Mutating a nanobody against DinB

The target is the bacterial damage-inducible protein DinB: MTTIENQIIETWFINHRTNLMLINSLTEEALNYTTSKRGGGTIGHQLAHIYNVRYWKLEKYDKSLIADLTTITAKDIKTISMLSDCHKVSAELIGKILGDGIKKNGEIKGFKRGVVPLLGYFISHEGHHRGNILLTLKNCGFKIPDELKYGIWEWNKI

The starting binder is a nanobody, numbered sequentially along its chain: QVQLQESGGGLVQAGGSLRLSCAASGSNFSIYTVGWYRQAPGKQRELVAHSRISGRTEYADSVKGRFTISRDNAKNTVYLQMNSLKPEDTAVYYCNANRLRTGGRTLDYWGQGTQVTVSS

Co-folded model of the target and the binder:
């Protein structure tokens, strides 16, 4: 692969690792934190949703990649480890389809605009939820470690 | 269930080369991280090389530049090309396939191993 093609793939995995930094900083209690009076939109729900969007894109691309996986519903959210595992496996599968698309001149089944816009879509979507999660943590009195607060921006080191 | 069978081991002089193969049956190999581990007598099993689902590869520092992992998903086969072999590479080499799943259970499959012996 060319330098630019490697950068596309590495950009995806850097983004994924910022999510793992966030996930690994949480307590199990923090999964239930929310700013909603109705109780929806918890940190756990948002982390599951990040994974579910990846799952749905993979499903449109090739169902065989996710045949032994499921989406995560609100009642399924039990542990940090569970969310970490689904993020890890989906990240590898998204990396695979981006790589397949690079070999096919940027074409990806199920996403008309191709590899680079799909990468941008995931980064934008997951960054949106990461920001909302960090705000929710702050509003619920969770002390965000400096390693997380500043470290997620150090893309030359992640 | 995935079943793994290694081949290609043997005796070789230092500086020589071997190519290990690992054939999988029972499932689609393309959805697994696959790789090679080795275990020398009296030592713990150690990672040699991985080929991740994404196609990304990782190597132990002791083999970088000498060993190359490759996979052929259509043939459900992973290879380890071992060049510039040293006596320290003497071990039983094991093929591994693993996959994280939702719900926390890791699928983890091992071959029975193939002996590599490097003489000085």

All structures and binding outcomes here are computational predictions, and none has been measured.

The first mutant, T102M in the binder's CDR3, is favored by the calculation over the starting design. Threonine lies against target Y51, L69, I72 and C86 and hydrogen bonds to the backbone of T70. Methionine keeps L69 and C86, gives up the rest and reaches V89. The pose also shifts: binder I31 moves from target L65 to K96, binder R56 gains target I9 and E10, and binder R52 and S54 leave target E92 and F13, respectively. A flexible, nonpolar side chain plausibly suits this largely hydrophobic patch, though the shift may contribute. T102M becomes the template, the best design so far, on which new mutants are built.

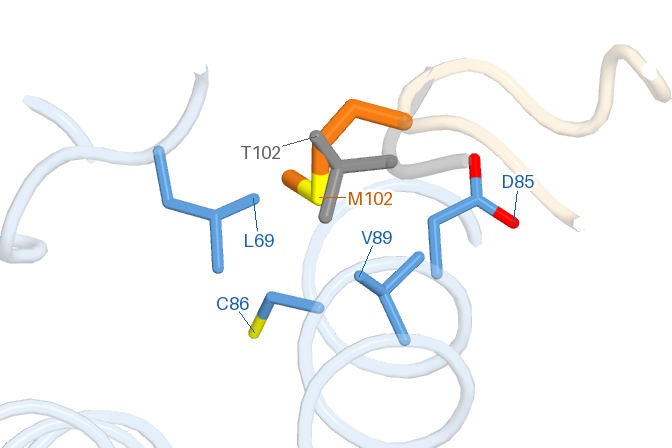
T102M near target L69, D85, C86 and V89, with the old binder laid onto the new pose; the old side chain is gray, the new one orange and the target's residues blue. Throughout, dashed lines are the polar contacts of just the one model drawn; the text goes by what most predictions agree on, which may be fewer bonds.

I53Q, in CDR2, scores far below the template. Isoleucine rests on target L93 and against E92 and K96, whose side chains have greasy stems beneath their charged tips. With glutamine, no reliable pose emerges, so there are no new contacts to interpret. A polar amide is probably a poor substitute for that hydrocarbon surface.

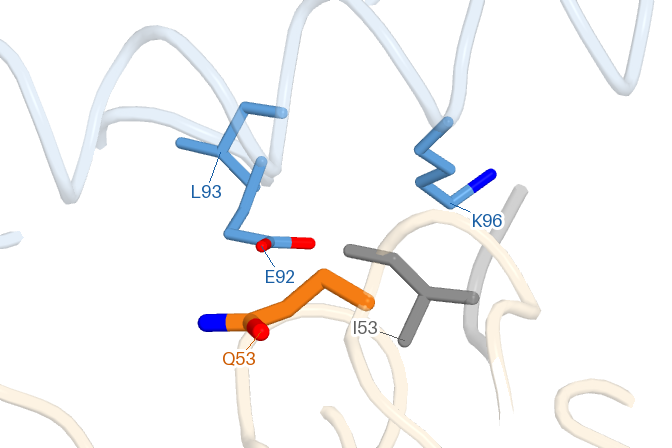
I53Q with target E92, L93 and K96.

With G104H in CDR3, predicted binding is much weaker. The template's glycine hydrogen bonds through its backbone to target D85. Histidine holds no lasting contact with the target, and binder I31 loses target K96. Glycine can adopt backbone angles that other residues resist, and the loop may need that freedom to present the hydrogen bond.

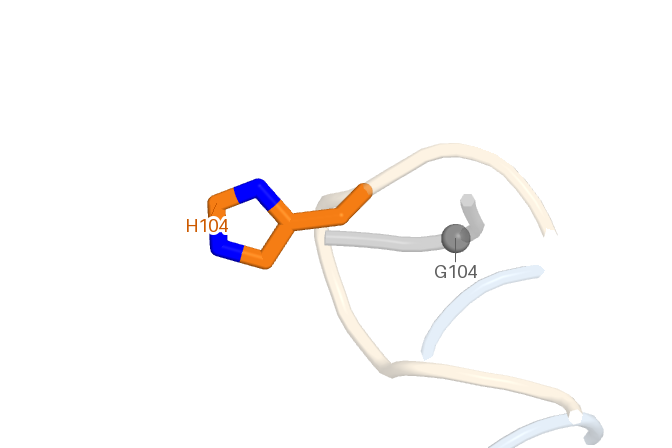
G104H, with the old binder laid onto the new pose and no target residue close enough to draw.

I53K is strongly disfavored by the calculation. Lysine might seem a natural partner for target E92, but it would also bring a positive charge near target K96 and replace the branched surface that covers L93. The complex cannot be modelled with confidence. Taken with glutamine, this suggests that position 53 needs nonpolar packing.

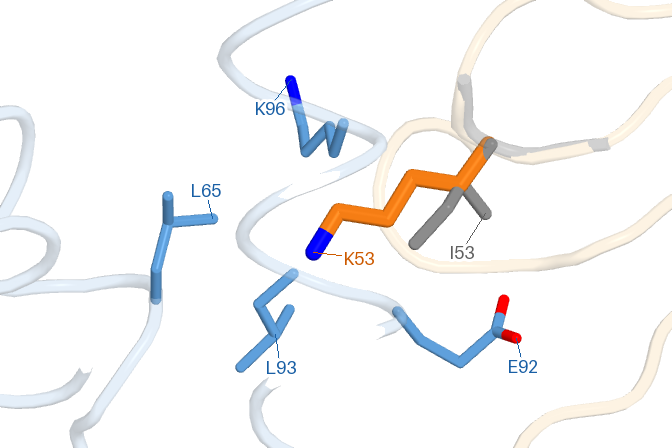
I53K laid onto the template's pose, with target L65, E92, L93 and K96.

R101H is predicted to destabilize the complex severely. In the template, this CDR3 arginine forms a salt bridge with target D68. Histidine loses it and only grazes target V89. Being shorter and mostly uncharged at neutral pH, histidine probably has neither the reach nor the charge to pair with the aspartate.

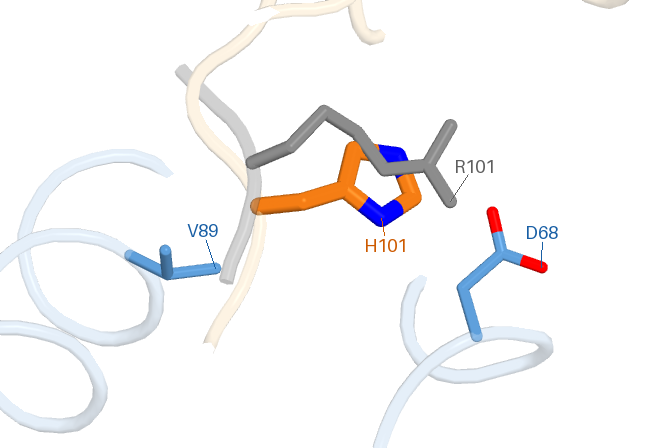
R101H with target D68 and V89.

M102Y is a far poorer predicted binder than the template. Methionine touches target L69, C86 and V89; tyrosine sits against Y51, L69, M82 and C86 and hydrogen bonds to T70, including its backbone. The pose shifts, restoring some contacts of the starting design, while binder I31, R56 and L100 lose target K96, E10 and V89, respectively. The rigid ring may fit only at the expense of the wider interface. Notice that a residue can look better connected while the whole complex fares worse.

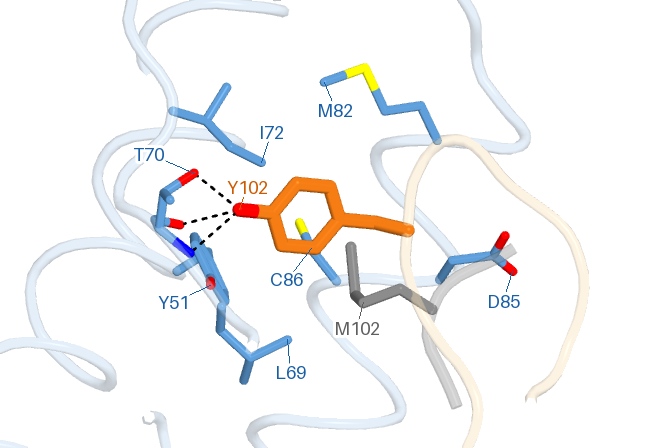
M102Y with target Y51, L69, T70, I72, M82, D85 and C86.

The calculation heavily disfavors R101W. Tryptophan is large but has no positive charge to sustain the arginine's salt bridge with target D68. The mutant settles into no dependable pose, so the missing charge is a likely explanation that its structure cannot confirm.

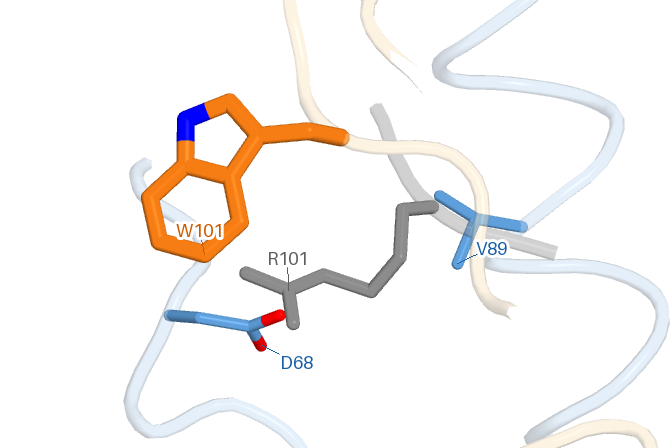
R101W with target D68 and V89.

R101Y also scores far below the template. Tyrosine does lie against target D68, but the salt bridge is gone, and binder I31 comes away from target K96. Merely touching the aspartate appears to be no replacement for pairing with its charge.

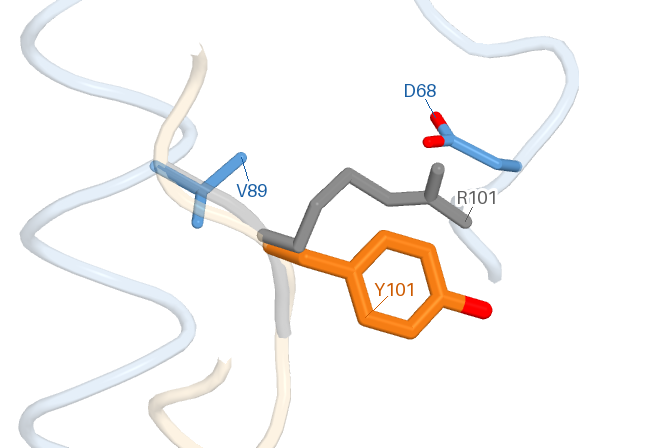
R101Y with target D68 and V89.

G104I greatly weakens predicted binding. The backbone hydrogen bond to target D85 disappears, and isoleucine finds no stable contact of its own. The binder slides toward its starting contacts, with I31 returning from target K96 to L65 and R56 leaving target I9 and E10. Histidine and isoleucine differ chemically yet lose the same bond, which points to a backbone that needs glycine.

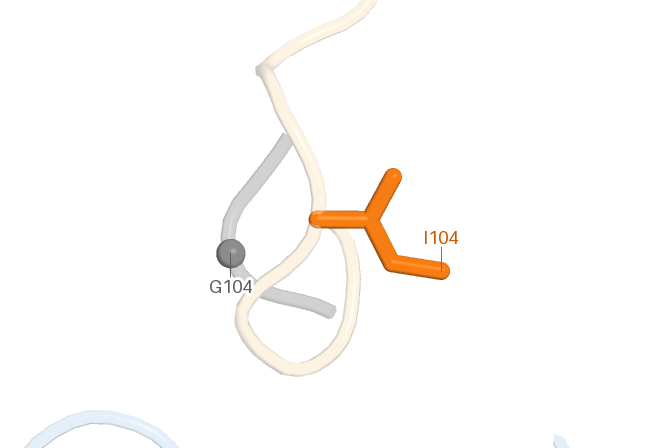
G104I, with the old binder laid onto the new pose and no target residue near enough to show.

I31Y, in CDR1, scores about level with the template. Tyrosine keeps the isoleucine's contact with target K96, adds L65 and hydrogen bonds to S64. Elsewhere, binder R99 loses its salt bridge with target D68, and binder L100 loses target V89. The gains and losses may simply cancel, and the template keeps isoleucine.

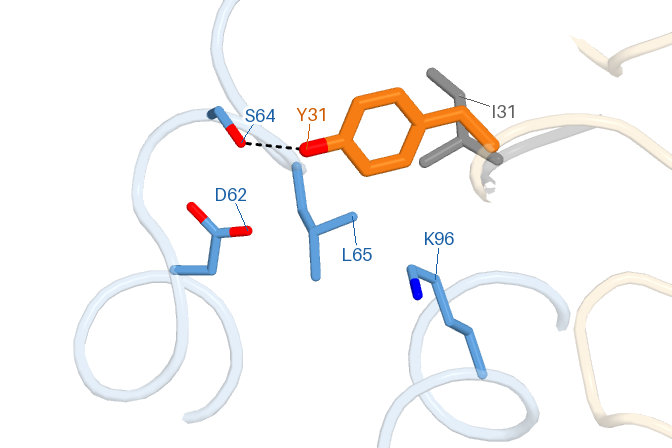
I31Y with target D62, S64, L65 and K96.

I31E is predicted to destabilize the complex substantially. Glutamate forms no salt bridge with target K96, which isoleucine touched, and just brushes S64 and L65. Binder M102 gains target D85, but binder I53, R56 and L100 lose target L93, E10 and V89, respectively. Since isoleucine and tyrosine are both tolerated, this position seems to need an uncharged surface that can lie along the lysine.

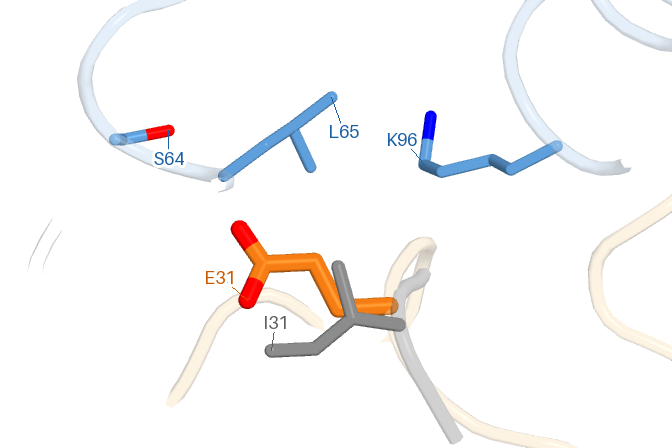
I31E with target S64, L65 and K96.

G103F, in CDR3, is a better predicted binder than the template. Glycine offers a backbone hydrogen bond to target D85; phenylalanine trades it for packing against I72, M82 and C86. Next door, binder M102 releases target V89 and gains Y51, T70 and I72. The ring probably covers hydrophobic surface that glycine leaves open, while helping to seat the methionine. Neighboring glycines can thus have very different tolerances. The template is now T102M + G103F.

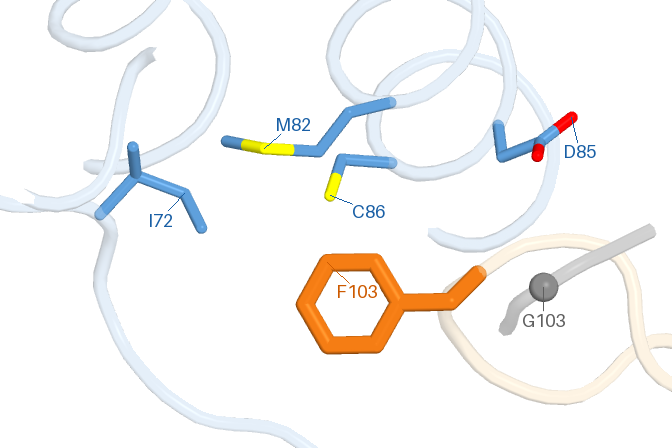
G103F with target I72, M82, D85 and C86.

R101W, made on this new template, again gives much weaker predicted binding. This time there is a pose to read: tryptophan leans on target D68 without the salt bridge. Binder F103 loses target I72 and C86, and binder I31 loses target K96. Binder S54 and R56 gain target F13, but R56 also approaches the like charge of target R17. The arginine at 101 may help hold the whole binder in position.

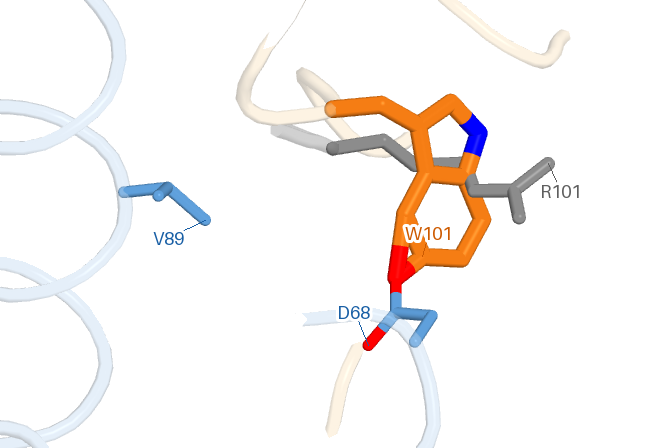
R101W on the updated template, with target D68 and V89.

S54L, in CDR2, is sharply disfavored by the calculation. Serine sits against target G95, where the absence of a side chain lets the binder come close to a helix. Leucine yields no trustworthy pose. It may be too bulky for that close approach, even with hydrophobic target residues nearby.

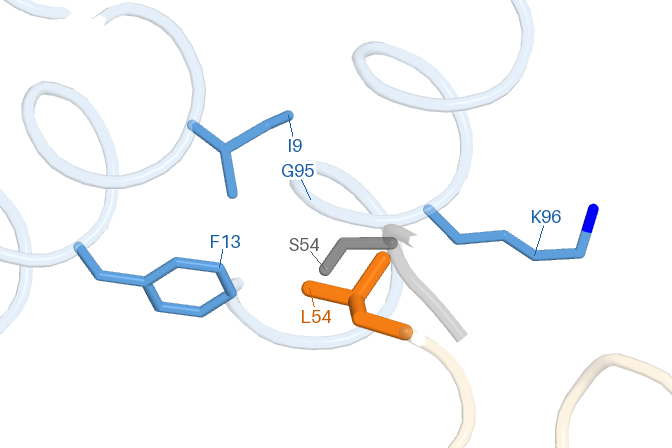
S54L with target I9, F13, G95 and K96.

F103V scores below the template. Valine makes no consistent target contact, where phenylalanine reached I72, M82 and C86. Binder R101 also loses its salt bridge with target D68, binder M102 its contact with target T70, and binder G104 its hydrogen bond to target D85. Being nonpolar is apparently not enough: like glycine, valine seems too short to reach the patch.

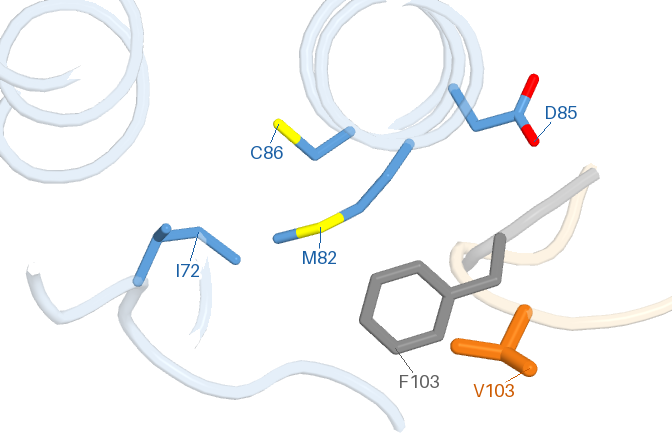
F103V with target I72, M82, D85 and C86.

Predicted binding is far weaker for R99I. This CDR3 arginine joins binder R101 in forming salt bridges with target D68. Isoleucine cannot pair with an aspartate, and the mutant's placement on the target is uncertain. Charge probably matters here, although I31Y lost the same bridge with little net change, so the bridge alone may not explain the drop.

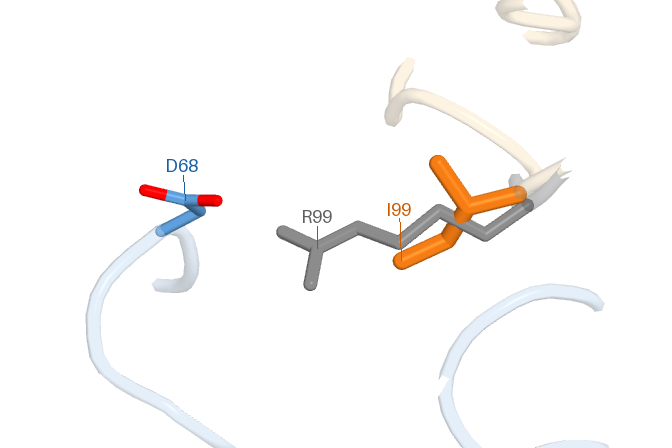
R99I laid onto the template's pose, with target D68.

R56K, in CDR2, is a much poorer predicted binder. Arginine lies along target M1, I9 and E10, hydrogen bonds to N6 and forms a salt bridge with E10. Lysine retains only the bridge. Binder R52 gains a bridge to target E92 and binder R99 a hydrogen bond to the target L65 backbone, but binder I31, R101 and G104 lose target K96, D68 and D85, respectively. Arginine's broad, flat tip seems to supply packing and hydrogen bonding that charge alone cannot.

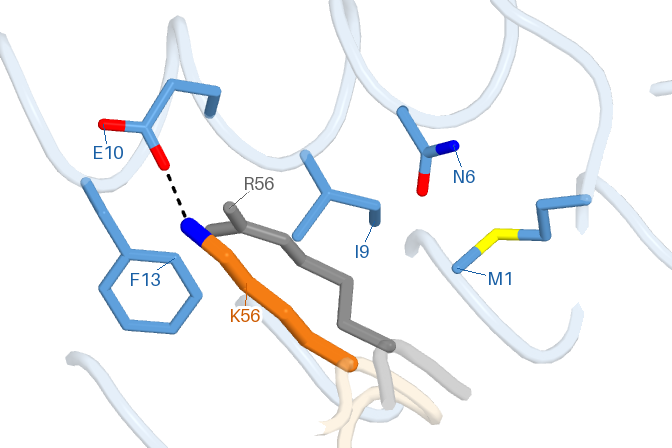
R56K with target M1, N6, I9, E10 and F13.

V34L, in CDR1, is predicted to stabilize the complex. Neither valine nor leucine has a lasting contact with the target, and the only change at the interface is that binder M102 and F103 both lose target C86. The contacts do not explain the gain; an indirect effect on how the loops are supported is one possibility. V34L joins the template.

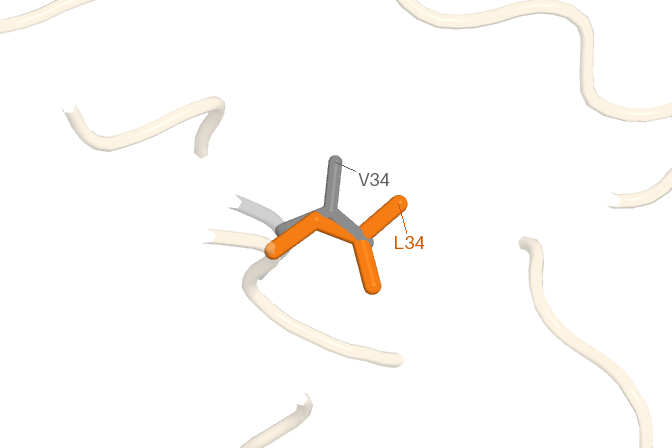
V34L, with no target residue close enough to draw.

The best design overall is V34L + T102M + G103F, which scores far above the starting nanobody and has a confidently modelled interface. Its sequence is: QVQLQESGGGLVQAGGSLRLSCAASGSNFSIYTLGWYRQAPGKQRELVAHSRISGRTEYADSVKGRFTISRDNAKNTVYLQMNSLKPEDTAVYYCNANRLRMFGRTLDYWGQGTQVTVSS

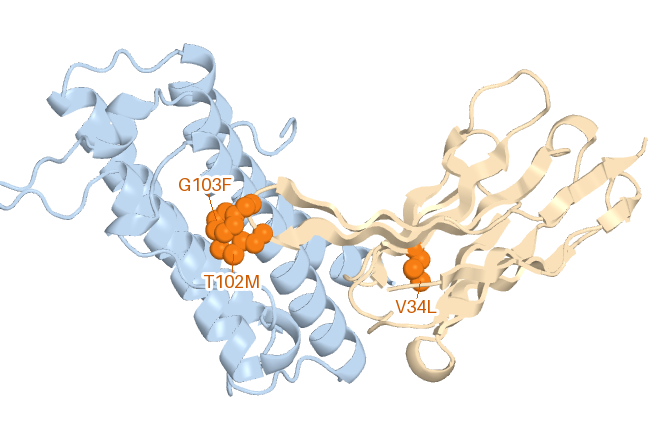
The whole final complex, with the target pale blue, the binder pale orange and the side chains that differ from the start as orange spheres.

Against this target, the predictions favor a CDR3 that combines nonpolar packing with positive charge. Binder position 102 does best with flexible methionine against target Y51, L69, T70 and I72, and position 103 with a large phenylalanine ring over I72 and M82. Arginines at binder 99 and 101 pair with target D68, and glycine at 104 offers its backbone to target D85. Binder L100, never varied, rests on target K88 and V89.

Outside CDR3, the predictions favor isoleucine at binder 53 against target E92, L93 and K96, a small serine at 54 against target G95, and arginine at 56 beside target I9 and E10. Binder 31 accepts isoleucine or tyrosine next to target K96, and leucine is preferred to valine at binder 34, away from the target.

The calculations argue against polar or charged residues at binder 53, an acid at 31, added bulk at 54 or 104, tyrosine at 102 and a short side chain at 103. They also disfavor every tested replacement of the interface arginines, even by lysine. A new local contact is worth little in these models if the rest of the interface is pulled out of place to make it.